The target is a WYL domain-containing protein from bacteria, and the sequence used here may be only one domain of it.

Target sequence: MIPKTREEAIQRLSANLCEVVFRKKTTGDVRQMECTLDPQHMPIGTFQSLGNLDRYELQSDIVPVWDTGKSAWRSFDIKTVLNFDVISE

Starting nanobody, numbered sequentially along the chain: QVQLQESGGGLVQSGGSLRLSCAASRNVSSFSVTGWYRQAPGNQRELVASITKGGRTEYVDSVKGRFTISRDIAENTVYLQMNSLNPEDTAVYYCKGEEWVRGLLAQYWGKGTQVTVSS

Here is the predicted structure of the unmutated complex.
Amino acid sequence: MIPKTREEAIQRLSANLCEVVFRKKTTGDVRQMECTLDPQHMPIGTFQSLGNLDRYELQSDIVPVWDTGKSAWRSFDIKTVLNFDVISE
Amino acid sequence: QVQLQESGGGLVQSGGSLRLSCAASRNVSSFSVTGWYRQAPGNQRELVASITKGGRTEYVDSVKGRFTISRDIAENTVYLQMNSLNPEDTAVYYCKGEEWVRGLLAQYWGKGTQVTVSS
């Protein structure tokens, strides 16, 4: 079930490891990533580095996530999501 | 808004112990992460220990085995038990809580408590 809002996506990512499939607006490419906002699925100290990503959140559809496969902070636009699955709690 | 207030700092001799408390005005259980940080003069503030919403604790190498982070959800308080203190632990200790509020990451800092370890 695909979250319809940024808030819903963050709520689900904050409790789970997820698989998100989305379309990049700049290239049209479909991307798939395993990602999370739940600190238990991240290396030590990783969640604490998120603060630099929040400056645009008030007026944005952009969801920040930790990409577990690439070990990097990424983001996606909630309106371009094609699939959104919970992998693990 | 959440208010955080540290207490329990002070002067202690090397080898001694202190227990720091971080009292939150509400909702410690809602924090994605709560952490203790410290800052010695001339240095950047650094993470010491953290506890996640699910209870996972993490420590930097320099304090492993000596410090224990814990929380009391009913009292909305997070603790740092500091044993076997040495002069290198001297710093102002800060509590930080982080939680998602309506899609925004809120970050709360306490004002800090001084820990001084004499030789």
């Amino acid at each position: 079930m695909i979250p319809k809002t940024r808030e819903e996506a963050i709520q689900r990512l904050s409790a789970n490891l997820c698989e998100v499939v989305f379309r990049k607006k700049t290239t049209g490419d479909v991307r798939q990533m395993e990602c999370t906002l739940d600190p238990q699925h991240m290396p030590i100290g990783t969640f604490q580095s998120l603060g630099n990503l929040d400056r645009y959140e008030l007026q944005s559809d952009i969801v920040p996530v930790w990409d577990t496969g690439k070990s990097a902070w990424r983001s996606f636009d909630i309106k371009t999501v094609l699939n959104f699955d919970v992998i693990s709690e | 808004q959440v208010q955080l207030q540290e207490s329990g700092g002070g002067l202690v001799q090397s080898g001694g112990s202190l227990r720091l408390s971080c009292a939150a005005s509400r909702n410690v259980s809602s924090f994605s992460v709560t952490g203790w940080y410290r800052q010695a003069p001339g240095n950047q503030r650094e993470l010491v220990a953290s506890i996640t919403k699910g209870g996972r604790t993490e420590y930097v190498d320099s304090v492993k085995g000596r410090f224990t982070i814990s929380r009391d959800i009913a009292e909305n308080t997070v603790y740092l038990q500091m044993n076997s203190l040495n002069p290198e632990d001297t710093a102002v200790y800060y509590c930080k809580g982080e939680e998602w509020v309506r899609g925004l990451l809120a970050q709360y800092w306490g004002k800090g408590t001084q820990v001084t370890v004499s030789s």

Every structure and every verdict on binding below was computed, by modelling each complex and judging its interface; nothing was measured at the bench.

The starting nanobody served as the reference for a candidate with one change, p.Val28Ile, in CDR1. Seemingly, its predicted affinity for the target was about the same as that of the reference, which therefore stayed as it was. Val28 had no steady contact with the target, and neither did Ile28. The change adds only a little aliphatic bulk, and away from the interface that probably matters little.

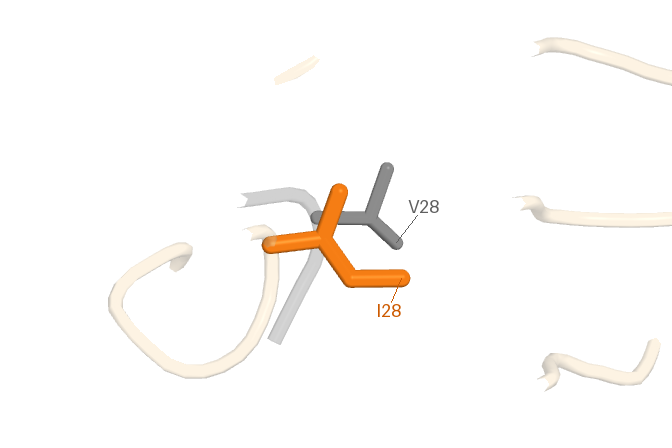
Close-up of p.Val28Ile, with the old side chain in gray and the new one in orange; no target residue is close enough to be drawn. Each close-up shows one of several predicted models, with close polar atoms joined by dashes; the text counts only contacts that most of the models share.

The next candidate carried p.Gly103Leu, in CDR3. p.Gly103Leu: a far worse binder, by prediction, so the reference was kept. Gly103 used its own backbone to hydrogen-bond the target's Arg6. With leucine there, the model no longer placed the residue reliably, so its new contacts cannot be read. A likely reason is size: glycine has no side chain, and leucine brings a bulky one to a spot where the backbone itself sits against the target.

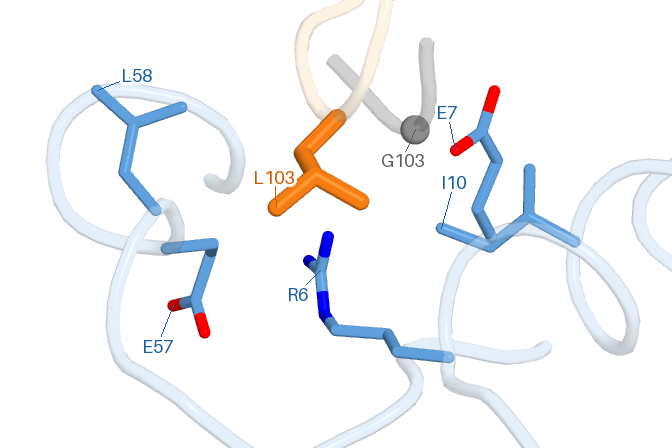
Close-up of p.Gly103Leu, with the target's Arg6, Glu7, Ile10, Glu57 and Leu58.

Two CDR3 changes came together in the following candidate, p.Arg102Ser and p.Leu104Phe. Computed annotation for the pair: affinity-reducing, and the reference stood. In the reference, Arg102 only grazed the target's Glu7, while Leu104 lay against the target's Leu58. Ser102 and Phe104 kept those same contacts, so the contact pattern does not explain the loss. Serine does give up arginine's positive charge near an acidic residue, which may have contributed, but the pair cannot be separated here.

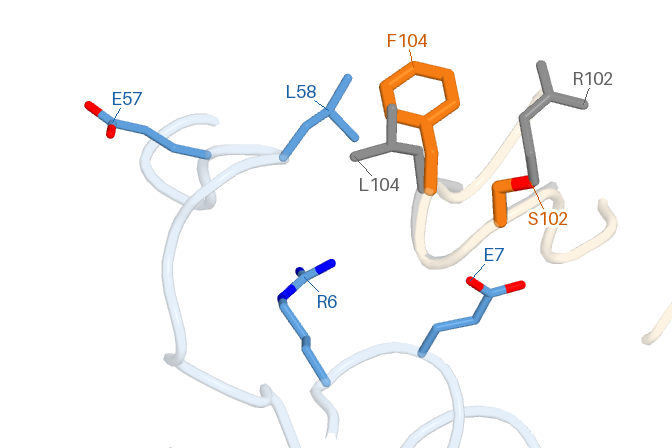
Close-up of p.Arg102Ser and p.Leu104Phe, with the target's Arg6, Glu7, Glu57 and Leu58.

Another candidate combined p.Tyr59Lys, in CDR2, with p.Trp100Asp, in CDR3. Upon these changes, the complex was predicted to form far less readily, and the reference was retained. Tyr59 had made only slight contact with the target's Ile44. Trp100 did much more, covering the target's Ile10, Leu37 and Leu50. Neither new residue could be placed with confidence. Putting a small, charged aspartate where a large aromatic ring had met three aliphatic side chains is the likelier source of the damage, though the two changes were not tested apart.

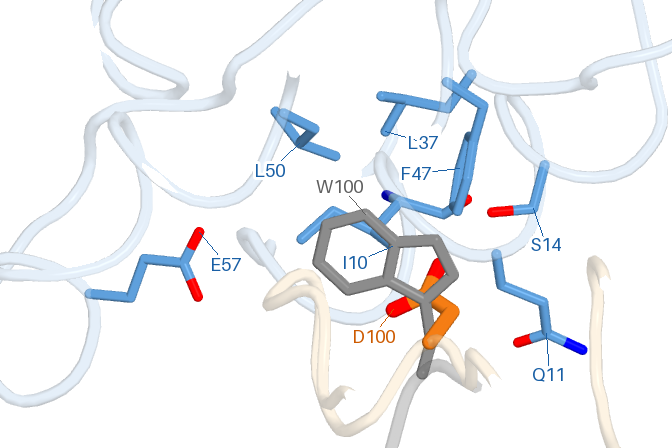
Close-up of p.Trp100Asp, with the variant laid onto the earlier design's pose and the target's Ile10, Gln11, Ser14, Leu37, Phe47, Leu50 and Glu57 shown.

The CDR3 pair p.Arg102Gly and p.Leu105Met was modelled next. Seemingly, the variant's affinity for the target was far lower than that of the reference, which did not change. Arg102 had brushed the target's Glu7, and Leu105 had packed against the target's Phe47 and Leu50. The model gave no trustworthy placement for Gly102 or Met105. Glycine removes a whole charged side chain, whereas methionine remains hydrophobic, but the result does not show which change did the harm.

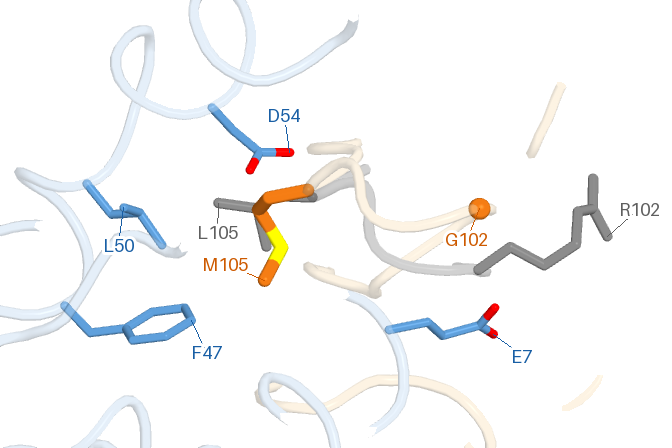
Close-up of p.Arg102Gly and p.Leu105Met, with the target's Glu7, Phe47, Leu50 and Asp54.

In CDR2, p.Arg56Lys and p.Tyr59Asn were made together. p.Arg56Lys with p.Tyr59Asn: a better binder, by prediction, and this double variant became the reference. The contacts do not readily explain the gain. Arg56 had hydrogen-bonded the backbone of the target's Gln40 and Met42 while lying against Gln40; Lys56 kept only the packing. Asn59 touched the target's Ile44 as lightly as Tyr59 had. Elsewhere, the binder's Val33 picked up the target's Gln48. Credit belongs to the pair, not to either change.

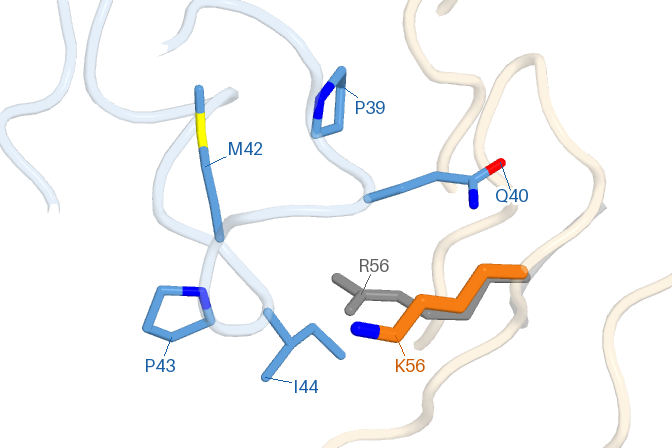
Close-up of p.Arg56Lys, with the target's Pro39, Gln40, Met42, Pro43 and Ile44.

On that background, the CDR2 change p.Glu58Gly was introduced. Computed annotation for p.Glu58Gly: affinity-enhancing, so it was carried forward alongside Lys56 and Asn59. Glu58 had hydrogen-bonded the backbone of the target's Ile44 and packed on its side chain, whereas Gly58 made only slight contact there. Removing a charged group from beside an aliphatic residue may have outweighed the lost bond. The binder's Lys56 now hydrogen-bonded the backbone of the target's Met42, Trp100 reached the target's Phe47, and Leu105 exchanged the target's Leu50 for Leu53.

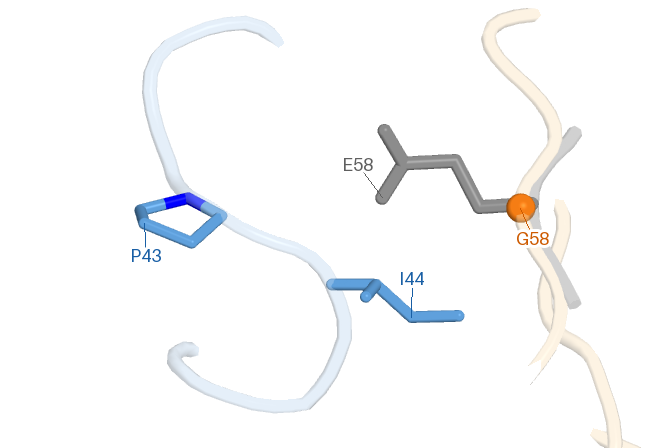
Close-up of p.Glu58Gly, with the target's Pro43 and Ile44.

A single CDR3 change, p.Leu105Tyr, followed. Upon p.Leu105Tyr, the complex with the target was predicted to form far less readily, and the reference held. Leu105 had packed on the target's Phe47 and Leu53. Tyr105 still met Phe47 and added Leu50 and Gly51, so it did not lack contacts of its own. The cost appeared at the binder's Trp100, which lost its hydrogen bond to the target's Ser14 and its packing on Phe47, turning to the target's Pro64 instead. Tyrosine's larger ring probably crowded this neighborhood.

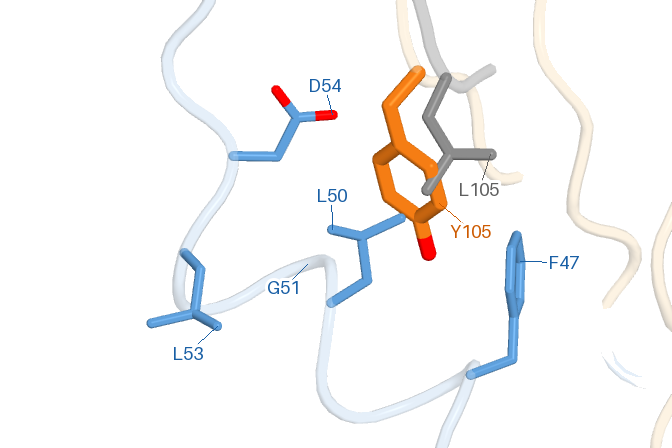
Close-up of p.Leu105Tyr, with the target's Phe47, Leu50, Gly51, Leu53 and Asp54.

The next candidate paired p.Ser29Leu, in CDR1, with p.Ala106Pro, in CDR3. Seemingly, its predicted affinity for the target was far lower than that of the reference, which remained in place. Neither position had steady contact with the target before or after. The visible effects were indirect: the binder's Ser32 came away from the target's Phe47, and Trp100 packed on the target's Ser14 but lost its hydrogen bond to it. Proline restricts the backbone and may have disturbed CDR3, but Leu29 cannot be excluded as a cause.

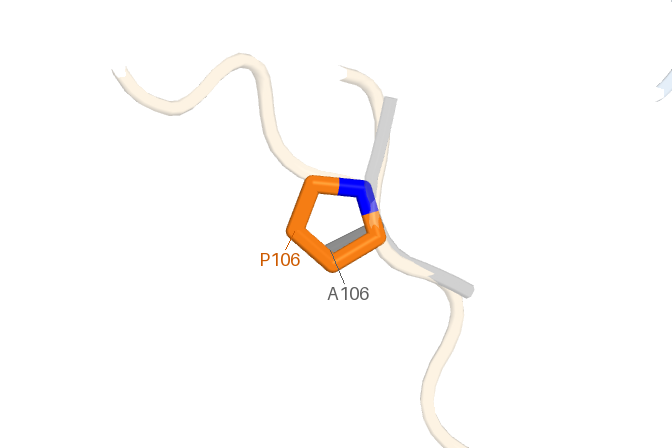
Close-up of p.Ala106Pro; no target residue is close enough to be drawn.

Still in CDR3, p.Glu98Ala was tried alone. p.Glu98Ala: no appreciable change in predicted binding, and the reference was left unaltered. Glu98 had packed on the target's Phe47, and the much smaller Ala98 barely reached it. Trimming the side chain thinned this contact without a visible penalty. A charged carboxylate is not an obvious partner for an aromatic ring, so the original contact was probably worth little.

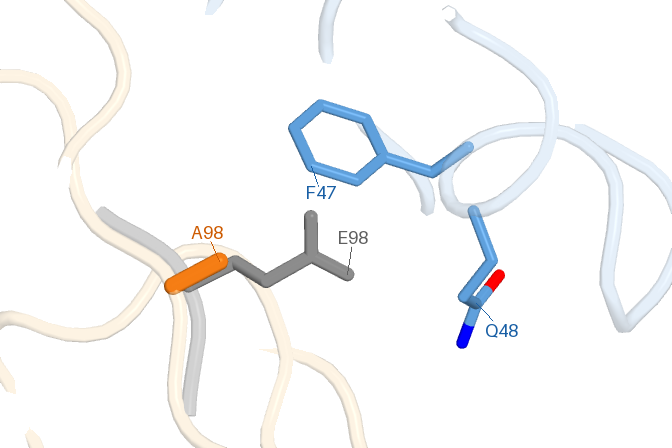
Close-up of p.Glu98Ala, with the target's Phe47 and Gln48.

A further candidate joined p.Gly58His, in CDR2, to p.Leu104Tyr, in CDR3. Computed annotation for the pair: strongly affinity-reducing, with no update to the reference. Gly58 had only skimmed the target's Ile44, and Leu104 had packed on the target's Leu58. Neither replacement was placed reliably, so the new contacts offer no explanation. Both changes add a larger, more polar side chain, which may suit these aliphatic neighbors poorly, but their effects cannot be told apart.

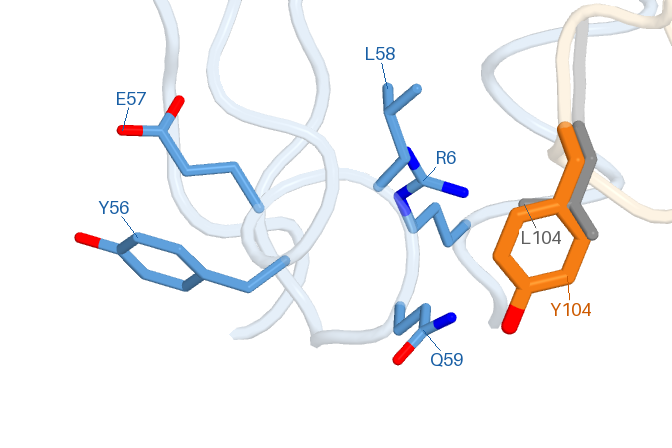
Close-up of p.Leu104Tyr, with the target's Arg6, Tyr56, Glu57, Leu58 and Gln59.

Alanine was then placed at two positions at once, through p.Ser32Ala in CDR1 and p.Glu98Ala in CDR3. Upon these changes, the complex with the target was predicted to form about as readily, and the reference was not replaced. Ala32 packed on the target's Pro39 and Phe47 just as Ser32 had, while Ala98 again made only a thin contact with Phe47. Serine's hydroxyl seems dispensable here, since the small side chain kept the same nonpolar contacts without it.

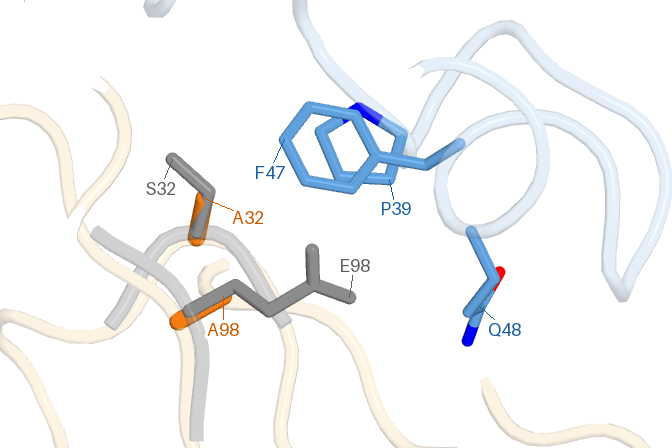
Close-up of p.Ser32Ala and p.Glu98Ala, with the target's Pro39, Phe47 and Gln48.

The CDR3 change p.Arg102Lys came next. Seemingly, the variant's affinity for the target was about the same as that of the reference, which was kept. Arg102 had lightly touched the target's Glu7 and Leu58; Lys102 touched only Glu7. Nearby, the binder's Leu104 let go of Leu58, and Leu105 moved from the target's Leu53 to Leu50. Lysine retains the positive charge near Glu7, which may be why the swap was tolerated.

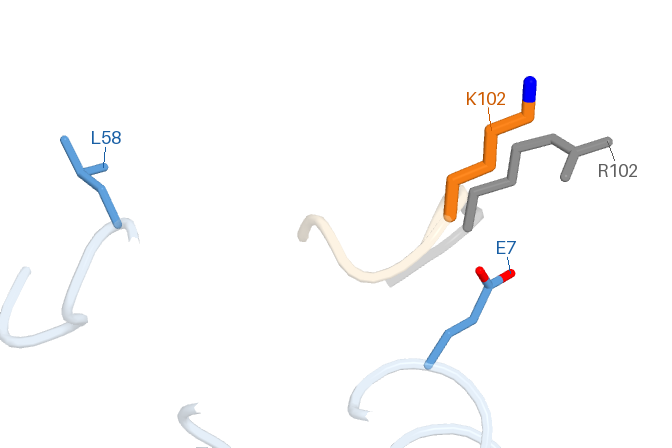
Close-up of p.Arg102Lys, with the target's Glu7 and Leu58.

The following candidate combined p.Gly54Asn, in CDR2, with p.Leu105Asp, in CDR3. p.Gly54Asn with p.Leu105Asp: a far worse binder, by prediction, so the reference stayed put. Asn54 gained a hydrogen bond to the target's Gln40 and packed on it, where Gly54 had made only slight contact. Asp105 kept the target's Phe47, lost Leu53, and formed a salt bridge with the target's Arg55 plus a backbone hydrogen bond to Tyr56. Meanwhile, the binder's Ser32 lost Phe47 and Trp100 lost its bond to the target's Ser14. A charge in a largely hydrophobic patch probably cost more than the new polar contacts returned, although the changes were not separated.

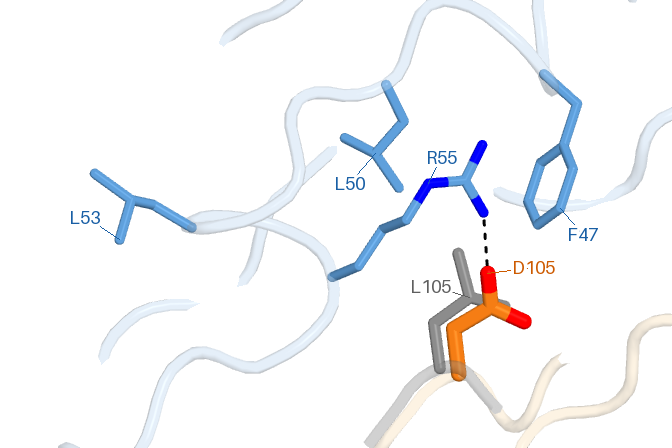
Close-up of p.Leu105Asp, with the target's Phe47, Leu50, Leu53 and Arg55.

Next, p.Val28Ile in CDR1 was combined with p.Gly54Arg in CDR2. Computed annotation for the pair: affinity-enhancing, and both joined Lys56, Gly58 and Asn59 in the reference. Ile28 still had no steady contact. Arg54, by contrast, hydrogen-bonded the backbone of the target's Ala15, formed a salt bridge with Asp38 and packed on Gln40. Since p.Val28Ile alone had been neutral in the starting design, Arg54 is the likelier contributor, its positive charge matching the target's acidic Asp38.

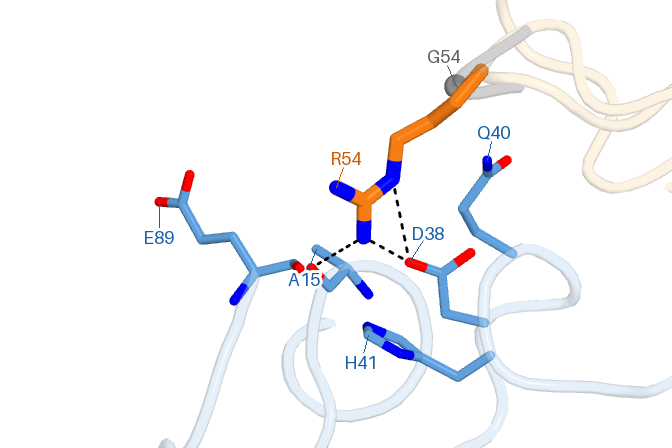
Close-up of p.Gly54Arg, with the target's Ala15, Asp38, Gln40, His41 and Glu89.

Against this updated reference, a candidate carried p.Ser32Lys, in CDR1, and p.Lys56Arg, in CDR2. Upon these changes, the complex was predicted to form less readily, and the reference was retained. Lys32 hydrogen-bonded the backbone of the target's Ser14 and kept Pro39, but gave up Phe47. Arg56 hydrogen-bonded the backbone of the target's Pro39, Gln40 and Met42, more than Lys56 had managed. Those added bonds evidently did not rescue the pair; exchanging an aromatic contact for a charged side chain at position 32 may have hurt.

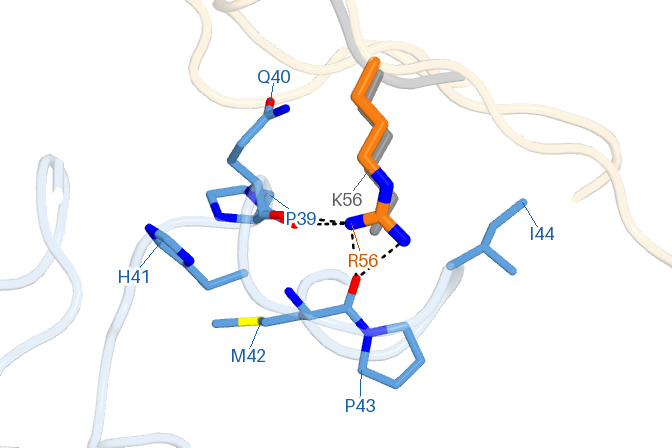
Close-up of p.Lys56Arg, with the target's Pro39, Gln40, His41, Met42, Pro43 and Ile44.

The CDR3 change p.Leu104Ile was also modelled on its own. Seemingly, its predicted affinity for the target was about the same as that of the reference, which was not replaced. Leu104 now only grazed the target's Arg6, while Ile104 packed on Leu58. Leucine and isoleucine are similar in size and equally nonpolar, which probably explains the tolerance.

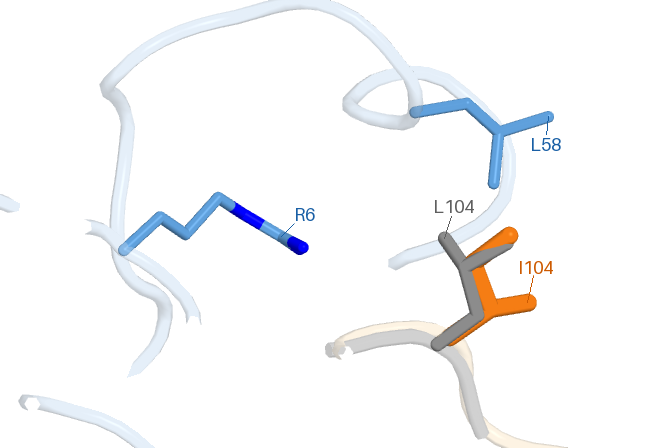
Close-up of p.Leu104Ile, with the target's Arg6 and Leu58.

The best design overall was therefore the reference carrying p.Val28Ile, p.Gly54Arg, p.Arg56Lys, p.Glu58Gly and p.Tyr59Asn, predicted to bind far better than the starting nanobody.

Final nanobody: QVQLQESGGGLVQSGGSLRLSCAASRNISSFSVTGWYRQAPGNQRELVASITKRGKTGNVDSVKGRFTISRDIAENTVYLQMNSLNPEDTAVYYCKGEEWVRGLLAQYWGKGTQVTVSS

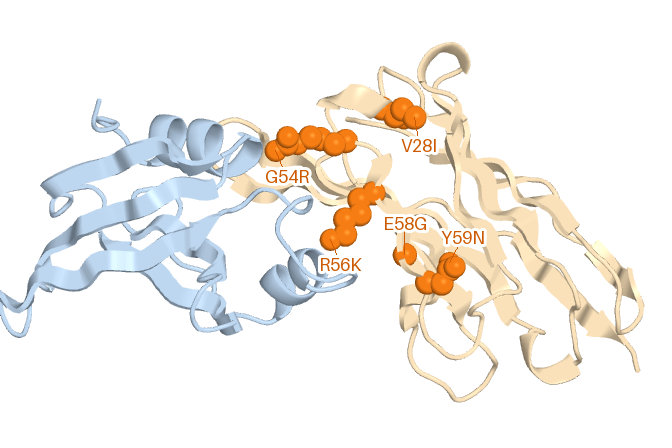
The whole final complex, with the target in pale blue, the binder in pale orange, and the side chains that differ from the start as orange spheres.

What the predictions favor is a hydrophobic CDR3 core flanked by a well-matched CDR2. Trp100 spans the target's Ile10, Leu37, Phe47 and Leu50 and hydrogen-bonds Ser14; a large aromatic side chain suits it, and the candidate with aspartate there failed badly. Leu105, against Phe47 and Leu50, is best left as leucine: tyrosine alone was far worse, and methionine and aspartate appeared only in pairs that fared equally poorly. Gly103 should stay glycine, with its backbone bonded to Arg6. Position 104 accepts leucine or isoleucine, while the aromatic replacements occurred only in losing pairs. At position 102, a positive charge is the safer choice.

In CDR2, arginine at 54 can pair with Asp38, and lysine at 56 sat in the better candidate both times it was compared with arginine, though never in isolation. Glycine at 58 is preferred to glutamate beside Ile44. Asn59 belongs to a successful pair, but its own share is unknown. In CDR1, a small residue at 32 keeps contact with Pro39 and Phe47. Val33 and Thr52 also meet Pro39 but were never varied, so their needs remain untested. Glu98 can be trimmed to alanine without apparent loss.

The main things to avoid are charge or extra bulk in the CDR3 core and, more tentatively, proline at 106. Nor should polar contacts be tallied as if each were a gain: several candidates acquired hydrogen bonds or salt bridges and were still predicted to bind less well.